The binder covers a mixed surface on a bacterial GCN5-related N-acetyltransferase: a stretch of β-sheet where charged and hydrophobic side chains sit together, flanked by helices and loops and by a patch containing tyrosines.

Target sequence: MENIKLRQFEEKDKEATYNLHIEGLKQSESFIDDPKAREQLDQDLKKIREEYIDSDGEFFVAIIDDKVVGMGALRKVDDITAEIKRMRVKPELQGKGIGALILDKLIEKAKELGYKKLLLDTSIKQIVAQRLYESRGFKESRRGEIYGQETLYYQRDI

The starting design is a 90-residue minibinder: MKKDEEKLIRVAKELSKKKGLSESAQKDAVNQIKVFVSLFSDEELDELEKEGVDFKDEESIMRLFFKMFGPEDLSMPVLDVVAEAIAEVL

Modelled complex:
């Protein structure tokens, strides 16, 4: 338990990261489960190295006892802006600081890559996630507020 | 919706380049358009219009997407491009 390892995604993690993604989606209130639509929406997770690591982004996995228990990604939006995506921690391991470790490492990586702004979205019902992001200097954008409010849109200058 | 797909994708790519979006974000916009086209027949679009969705108004399109997709499937910079492309083509 105390031996949490955070490292970059490797191809051996492909199935575990996809399973973690699907487990998280099944607990989501807004879940498109049509198989063809799901396949199209999840294209990034089928080519993680190409879509993230090799495209001025990053993809980290959190490991306990050689098992993937969490993940998080950084995706380039433009020359100065990156987006945090695909944040997941196994439900039975939530509340133990794993998400914070992943987020802190992603922020560090975004600074190393030269980004000046970070974006992310989360559900209005994810109170713990909201508190984590706000504790790390993220602020809710008024833009999402305009469109009706099941998703919160956060940003931070870095 | 199939005959609109090629035009939607072309417009989204043009808008993405205009906004300076990365290749990864452009691919995401294209994928979102493909999902939109696969989910809605012309008849379903007509029904949504009767319910108050205005496919010529980016904000109305964005509200539809926020109702349909969770944060796992959304990206605000990508949705900006997708909504504008839909409003321009439809």
């Amino acid at each position: 338990m105390e031996n949490i390892k955070l490292r970059q995604f490797e191809e051996k993690d492909k199935e575990a990261t996809y399973n973690l993604h699907i487990e998280g989606l099944k607990q989501s209130e807004s879940f498109i489960d049509d198989p063809k639509a799901r396949e199209q929406l999840d294209q990034d997770l089928k080519k993680i190295r190409e879509e993230y690591i090799d495209s001025d982004g990053e993809f980290f996995v959190a490991i306990i006892d050689d098992k993937v228990v969490g993940m998080g990604a950084l995706r380039k939006v433009d020359d100065i802006t990156a987006e945090i995506k695909r944040m997941r921690v196994k439900p039975e391991l939530q509340g133990k600081g794993i998400g914070a470790l992943i987020l802190d490492k992603l922020i560090e990586k975004a600074k190393e890559l030269g980004y000046k702004k970070l974006l992310l979205d989360t559900s209005i019902k994810q109170i713990v996630a909201q508190r984590l992001y706000e504790s790390r200097g993220f602020k809710e954008s008024r833009r999402g507020e305009i469109y009706g409010q099941e998703t919160l849109y956060y940003q931070r200058d870095i | 919706m199939k005959k609109d797909e090629e035009k939607l994708i072309r417009v989204a790519k043009e808008l993405s380049k205009k906004k300076g979006l990365s290749e990864s974000a452009q691919k995401d916009a294209v994928n979102q358009i493909k999902v939109f086209v696969s989910l809605f027949s012309d008849e379903e679009l007509d029904e949504l219009e009767k319910e108050g969705v205005d496919f010529k108004d980016e904000e109305s399109i964005m509200r539809l997407f926020f109702k349909m997709f969770g944060p796992e499937d959304l990206s605000m910079p990508v949705l900006d491009v997708v909504a504008e492309a839909i409003a321009e083509v439809l």

All structures and effects on binding described here come from computational prediction, and none has been measured. Each trial edits the incumbent, meaning the best design up to that point. Edited residues always belong to the binder.

## Trial 1: position 22

Ser22 to Phe makes the modelled interface deteriorate sharply, and the incumbent stays. This loop serine lies against target Lys76 and hydrogen-bonds to its backbone, while its own backbone pairs with target Val77. With Phe, the binder cannot be placed reliably at all. A bulky ring with no hydroxyl probably cannot sit so close to the strand.

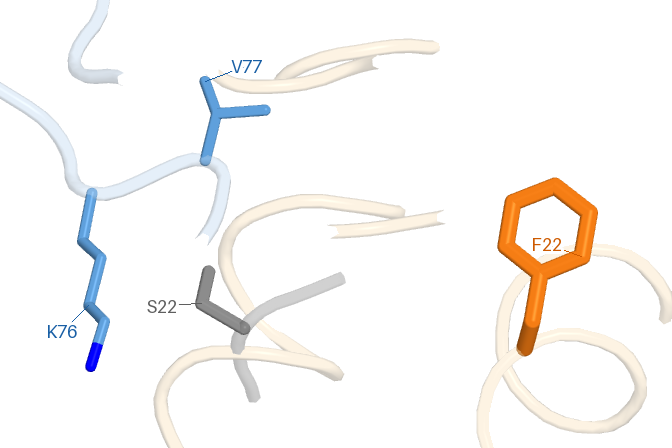
Ser22 to Phe, overlaid on the incumbent's pose near target Lys76 and Val77, with the old side chain gray, the new one orange and target residues blue. In every panel, a dashed line is a polar contact in that particular model; the text goes by what most predictions agree on, which may be fewer bonds.

## Trial 2: position 35

With Val35 to Ile, the modelled interface deteriorates, so Val stays. From helix 2, valine rests on target Ala37, Gln40 and Leu41. Isoleucine loses Ala37, and binder Lys34 comes away from target Gln40. The site seems snug enough that an extra methylene disturbs the fit.

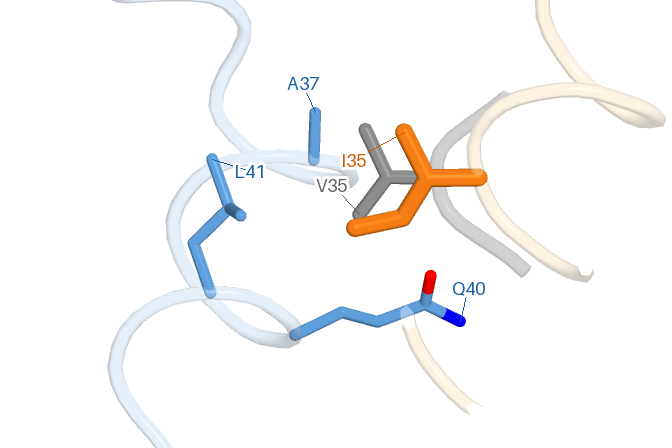
Val35 to Ile beside target Ala37, Gln40 and Leu41.

## Trial 3: position 77

Changing Pro77 to Val causes the modelled interface to deteriorate and is dropped. The proline, early in helix 5, nestles against target Val77 and Leu119. Its replacement reaches only target Val77, and binder Asn31 also loses target Gln40. The ring may supply a shape or stiffness that valine lacks.

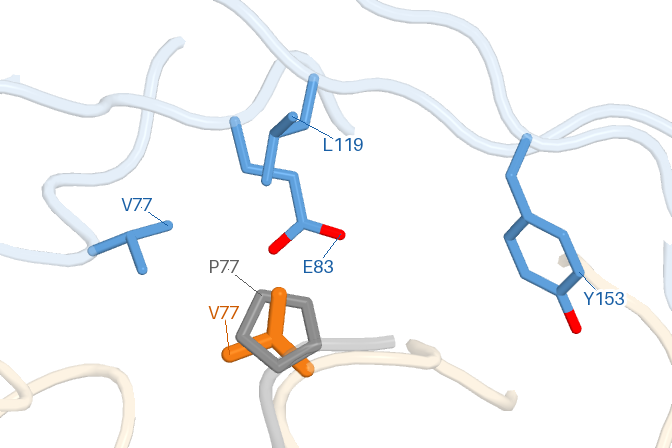
Pro77 to Val near target Val77, Glu83, Leu119 and Tyr153.

## Trial 4: position 21

Leu21 to Met leaves the modelled interface essentially unchanged, and Leu is retained. The loop leucine leans on target Val77, which methionine only grazes. That contact appears to contribute little.

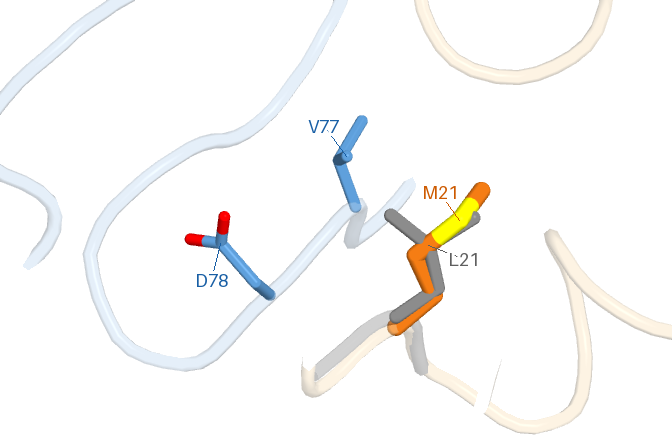
Leu21 to Met beside target Val77 and Asp78.

## Trial 5: positions 28, 62, 70 and 72

Asp28 to Glu, Met62 to Gln, Gly70 to Leu and Glu72 to Asp go in together, and the modelled interface deteriorates. None is kept.

Glu28 preserves the salt bridge to target Arg75 and adds one to Lys85, while Leu70 settles on target Ser28 and Ser30. The shorter Asp72 still pairs with target Arg86 and Arg88 but leaves His21 and Leu25. In helix 4, both Gln62 and the unedited Phe66 lose target Tyr147. Uncovering that ring could be costly, although the edits cannot be judged separately.

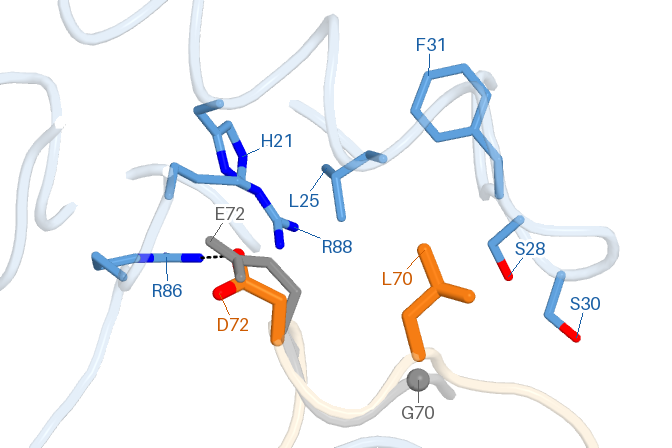
Glu72 to Asp and Gly70 to Leu near target His21, Leu25, Ser28, Ser30, Arg86 and Arg88.

## Trial 6: positions 39, 68, 73 and 76

The modelled interface deteriorates under Leu39 to Phe, Met68 to Leu, Asp73 to Tyr and Met76 to Ile, so the incumbent stands.

Phe39 picks up target Asp34 and Ala37, Ile76 adds target Tyr147, and Leu68 only brushes target Ile32, as Met did. Tyr73 spreads over target Leu25, Ile32 and Leu41 and hydrogen-bonds to His21 and Asp42, but gives up the salt bridge to Arg38. Nearby, binder Pro71 loses target Thr122, and binder Ser75 its bond to target Arg75. The tyrosine may distort its loop, though the other edits could also be responsible.

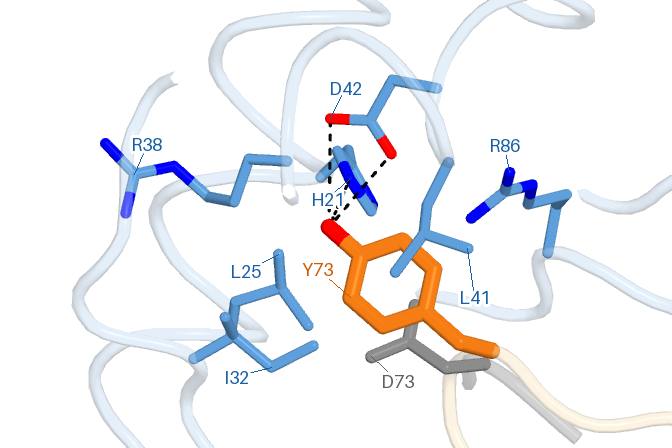
Asp73 to Tyr among target His21, Leu25, Ile32, Arg38, Leu41 and Asp42.

## Trial 7: position 27

After Lys27 to Ala the modelled interface holds level, and the edit is not adopted. Alanine removes the salt bridge from helix 2 to target Glu51, and binder Glu72 also loses target His21. Neither contact seems essential. Salt bridges often yield little, because both charges are already well accommodated by water.

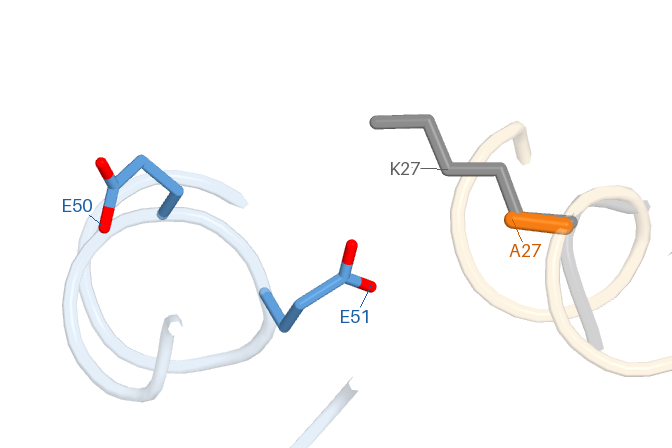
Lys27 to Ala opposite target Glu50 and Glu51.

## Trial 8: position 72

Glu72 to Ser makes no appreciable difference to the modelled interface, and Glu remains. In the loop between helices 4 and 5, glutamate contacts target His21 and Leu25 and forms salt bridges with Arg86 and Arg88. Serine instead hydrogen-bonds to Arg88 and, through the backbone, to Arg86. A small polar residue apparently suffices, which suggests that the shorter reach of Asp72 does not by itself explain trial 5.

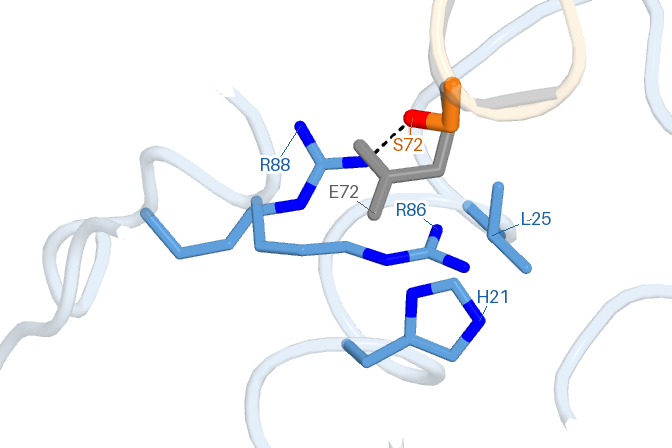
Glu72 to Ser near target His21, Leu25, Arg86 and Arg88.

## Trial 9: positions 31, 69, 72 and 73

Combining Asn31 to Leu, Phe69 to Ala, Glu72 to Arg and Asp73 to Glu makes the modelled interface deteriorate severely. All are discarded.

Leu31 trades a hydrogen bond to target Gln40 for broader packing. Ala69 largely vacates the hydrophobic patch at target Ile32 and Leu41, and Arg72 brings a positive charge up to target Arg88. Glu73 leaves target Arg38 to pair with Arg86 and Arg88. Lost packing and charge repulsion are both plausible causes, but neither is isolated.

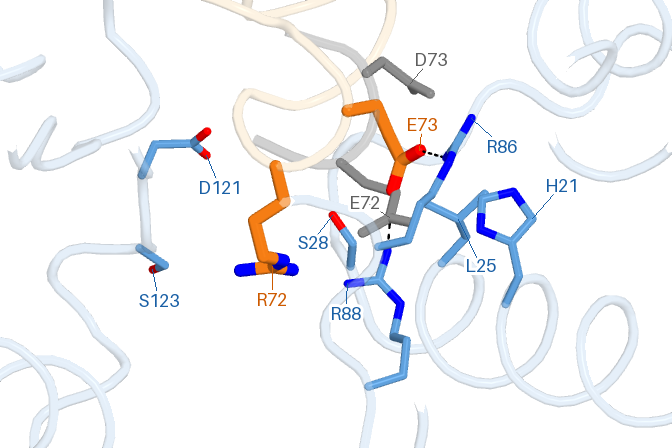
Glu72 to Arg and Asp73 to Glu near target His21, Leu25, Arg86 and Arg88.

## Trial 10: positions 35, 71, 72 and 75

With Val35 to Ser, Pro71 to Gly, Glu72 to Asp and Ser75 to Asn, the modelled interface deteriorates greatly, and the set is rejected. No dependable pose emerges, so only the old contacts can be read.

Val35 provides hydrophobic packing on a target helix, Pro71 lies along target Asp121, Thr122 and Ser123, and Ser75 hydrogen-bonds to target Arg75 and Glu83. Disturbing these along with Glu72, while adding a flexible glycine, may remove too much support at once.

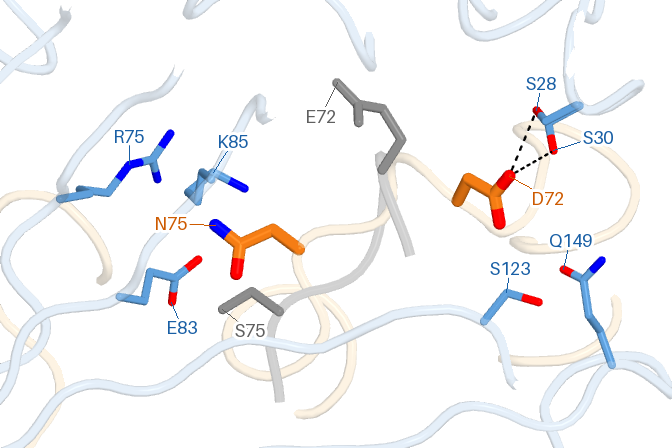
Glu72 to Asp and Ser75 to Asn, shown with target residues including Arg75, Glu83 and Lys85.

## Trial 11: position 66

Phe66 to Trp leaves the modelled interface about where it was, and the incumbent is unchanged. Both rings extend from helix 4 onto target Tyr147 and Thr151, and tryptophan also reaches Asp121. There is room for more aromatic surface, with no evident reward.

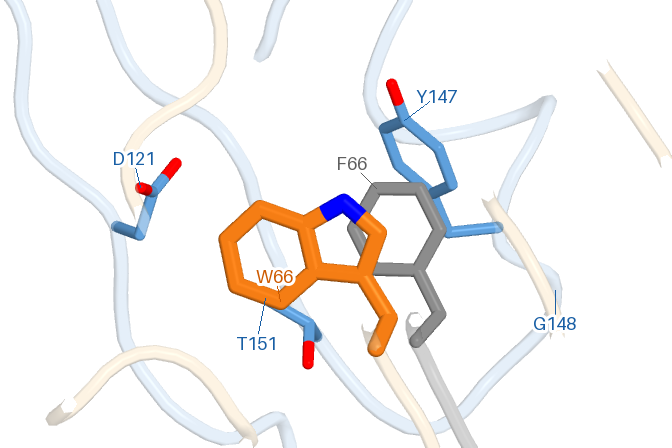
Phe66 to Trp near target Asp121, Tyr147, Gly148 and Thr151.

## Trial 12: position 59

The modelled interface deteriorates with Glu59 to Met, so Glu is kept. The helix 4 glutamate lies against target Tyr147. Methionine maintains that contact and adds Ile146, so the contacts offer no explanation for the decline.

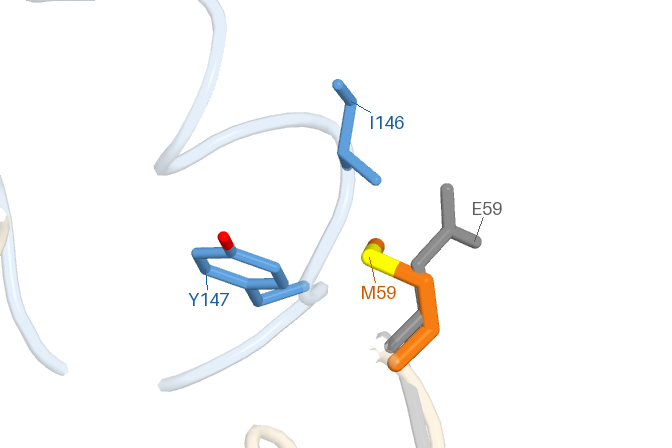
Glu59 to Met beside target Ile146 and Tyr147.

## Trial 13: positions 24, 31, 71 and 76

Ser24 to Glu, Asn31 to Lys, Pro71 to Gly and Met76 to Pro together make the modelled interface deteriorate markedly. The incumbent stays.

Glu24 remains against target Arg75 and gains Ser55. Lys31 hydrogen-bonds to the backbone of target Leu41 but carries its charge close to Arg86. Gly71 gives up the proline's packing, and Pro76 keeps target Tyr153 while losing Arg143. Both sets containing Gly71 suffer heavily, which casts suspicion on it without establishing the cause.

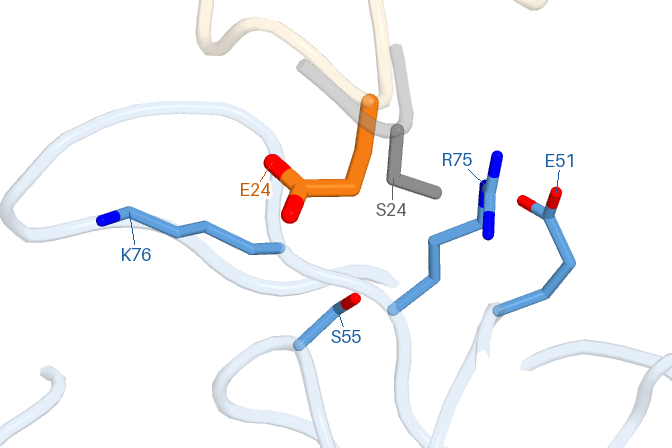
Ser24 to Glu near target Glu51, Ser55, Arg75 and Lys76.

## Trial 14: position 73

Asp73 to Glu, now on its own, makes the modelled interface deteriorate and is dropped. The salt bridge to target Arg38 survives, as does the unfavorable closeness to Asp42, but packing shifts from target Leu41 to Leu25. Binder Asn31 also stops packing against target Gln40. Since the charge is the same, length probably matters, in keeping with the declines of the earlier sets carrying Tyr or Glu here.

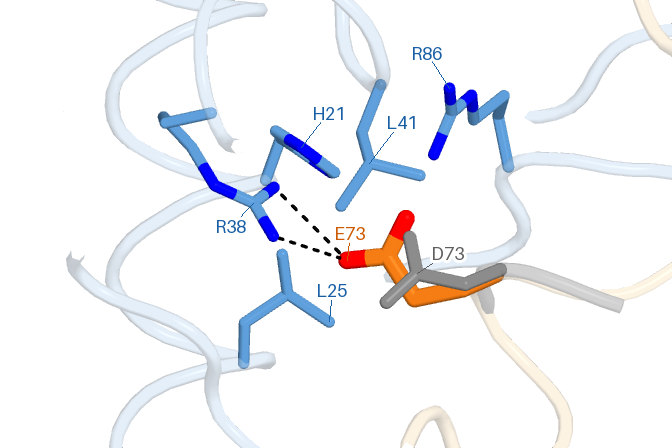
Asp73 to Glu near target His21, Leu25, Arg38, Leu41 and Arg86.

## Trial 15: position 66

With Phe66 to Asn the modelled interface improves, and this design becomes the incumbent. Asparagine gives up the ring's packing on target Tyr147 and Thr151, and instead sits against Tyr153 and hydrogen-bonds to it. Given that Trp brings no gain, the site seems to value a well-placed polar partner over aromatic bulk.

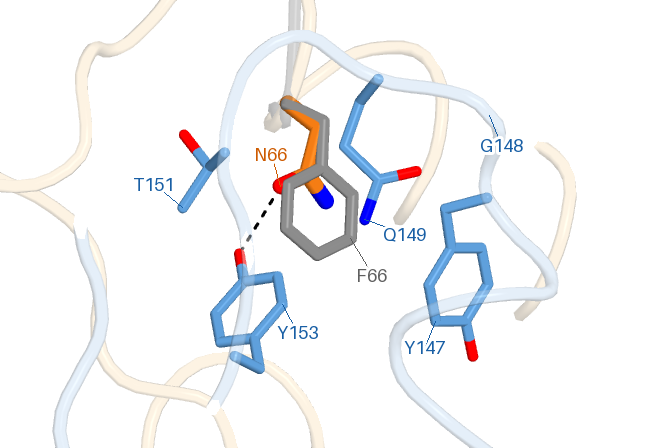
Phe66 to Asn near target Tyr147, Gln149, Thr151 and Tyr153.

## Trial 16: positions 25, 27, 38 and 70

Ala25 to Tyr, Lys27 to Arg, Ser38 to His and Gly70 to Pro are added to the Asn66 design, and the modelled interface improves. All are carried forward.

In helix 2, Ala25 scarcely reaches the sheet, whereas tyrosine covers target Arg75, Lys76 and Val77 and hydrogen-bonds to Glu83. Arg27 preserves the salt bridge to target Glu51. His38 hydrogen-bonds to target Asp34 and rests on Lys36, where serine had no lasting contact. Pro70 meets target Ser30 and may stiffen the loop.

Binder Ser24 also switches from target Arg75 to Glu51, and binder Glu59 gains a hydrogen bond to target Tyr147. Filling unused space is a reasonable explanation, but the credit belongs to the set as a whole.

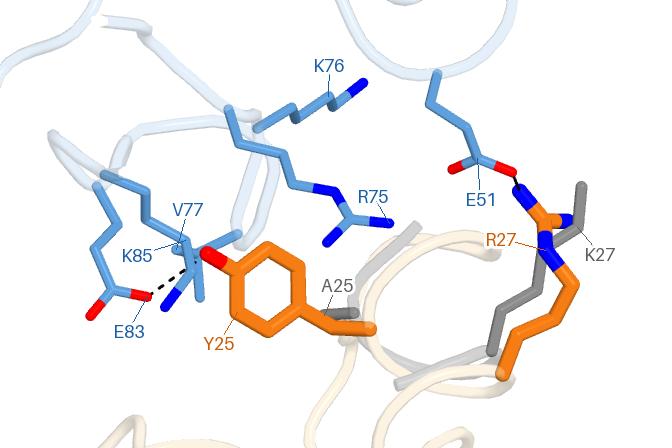
Ala25 to Tyr and Lys27 to Arg near target Glu51, Arg75, Lys76, Val77 and Glu83.

## Trial 17: position 77

Pro77 to Glu makes the modelled interface deteriorate, and Pro stays. Glutamate retains target Val77 and Leu119 and even adds a salt bridge to Arg143. Elsewhere, the hydrogen bonds from binder Asn31 to target Gln43 and from binder Glu59 to target Tyr147 disappear. Since both Val and Glu fall short, proline's rigid ring may matter more than simply reaching Leu119.

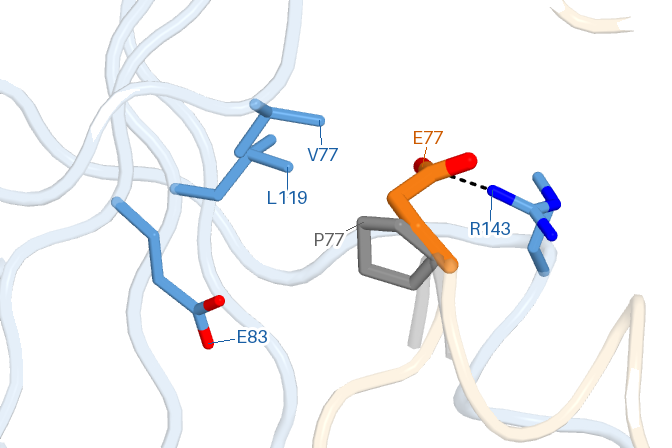
Pro77 to Glu near target Val77, Glu83, Leu119 and Arg143.

## Trial 18: position 67

The modelled interface is much the same after Lys67 to Gln, so the edit is left out. Lysine in helix 4 only skims target Ser30 and Gln149. Glutamine hydrogen-bonds to Gln149, but that bond seems to add little.

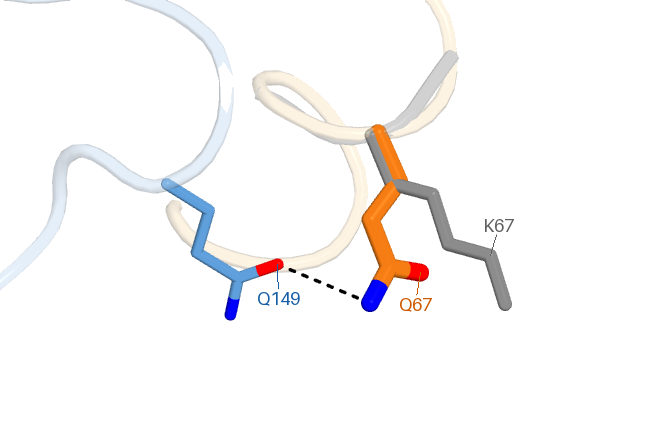
Lys67 to Gln beside target Gln149.

## What this target wants

The best design comes from trial 16 and carries Tyr25, Arg27, His38, Asn66 and Pro70. Its modelled interface is confidently predicted and greatly improved over the start.

Final sequence: MKKDEEKLIRVAKELSKKKGLSESYQRDAVNQIKVFVHLFSDEELDELEKEGVDFKDEESIMRLFNKMFPPEDLSMPVLDVVAEAIAEVL

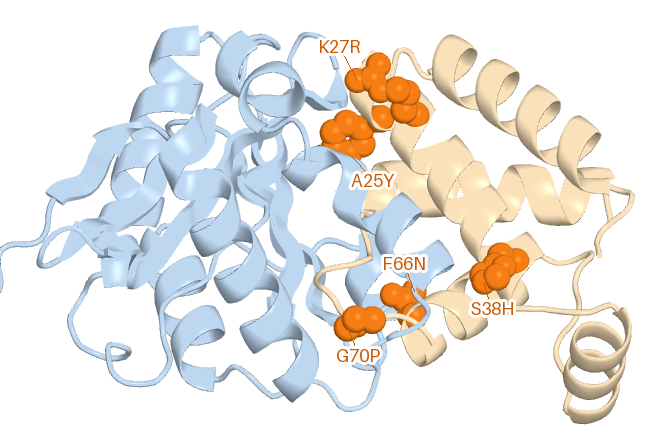
The final complex, with the target pale blue, the binder pale orange and side chains that differ from the start as orange spheres.

Along the target's sheet, the predictions favor a small hydrogen-bonding Ser22 at the Lys76–Val77 backbone and a rigid Pro77 over Val77 and Leu119. Against the helix bearing target Leu41, they favor a compact Val35 and a short, acidic Asp73 paired with Arg38. By the target's tyrosines, they prefer polar side chains, with Asn66 bonded to Tyr153 and Glu59 beside Tyr147.

Tyr25, Arg27, His38 and Pro70 are favored as a group. Binder Met62, Phe69, Pro71, Ser75 and Met76 look worth preserving, though they are only ever changed alongside other residues. Positions 21, 27 and 67 tolerate the substitutions tried, and position 72 accepts Ser as well as Glu.

The predictions argue against bulk at 22, longer side chains at 35 or 73, Met at 59 and replacing Pro77. More tentatively, they disfavor Gly at 71 and positive charge near target Arg86 and Arg88. Extra contacts alone are a poor guide to predicted binding here, since several variants gain them and still fall behind.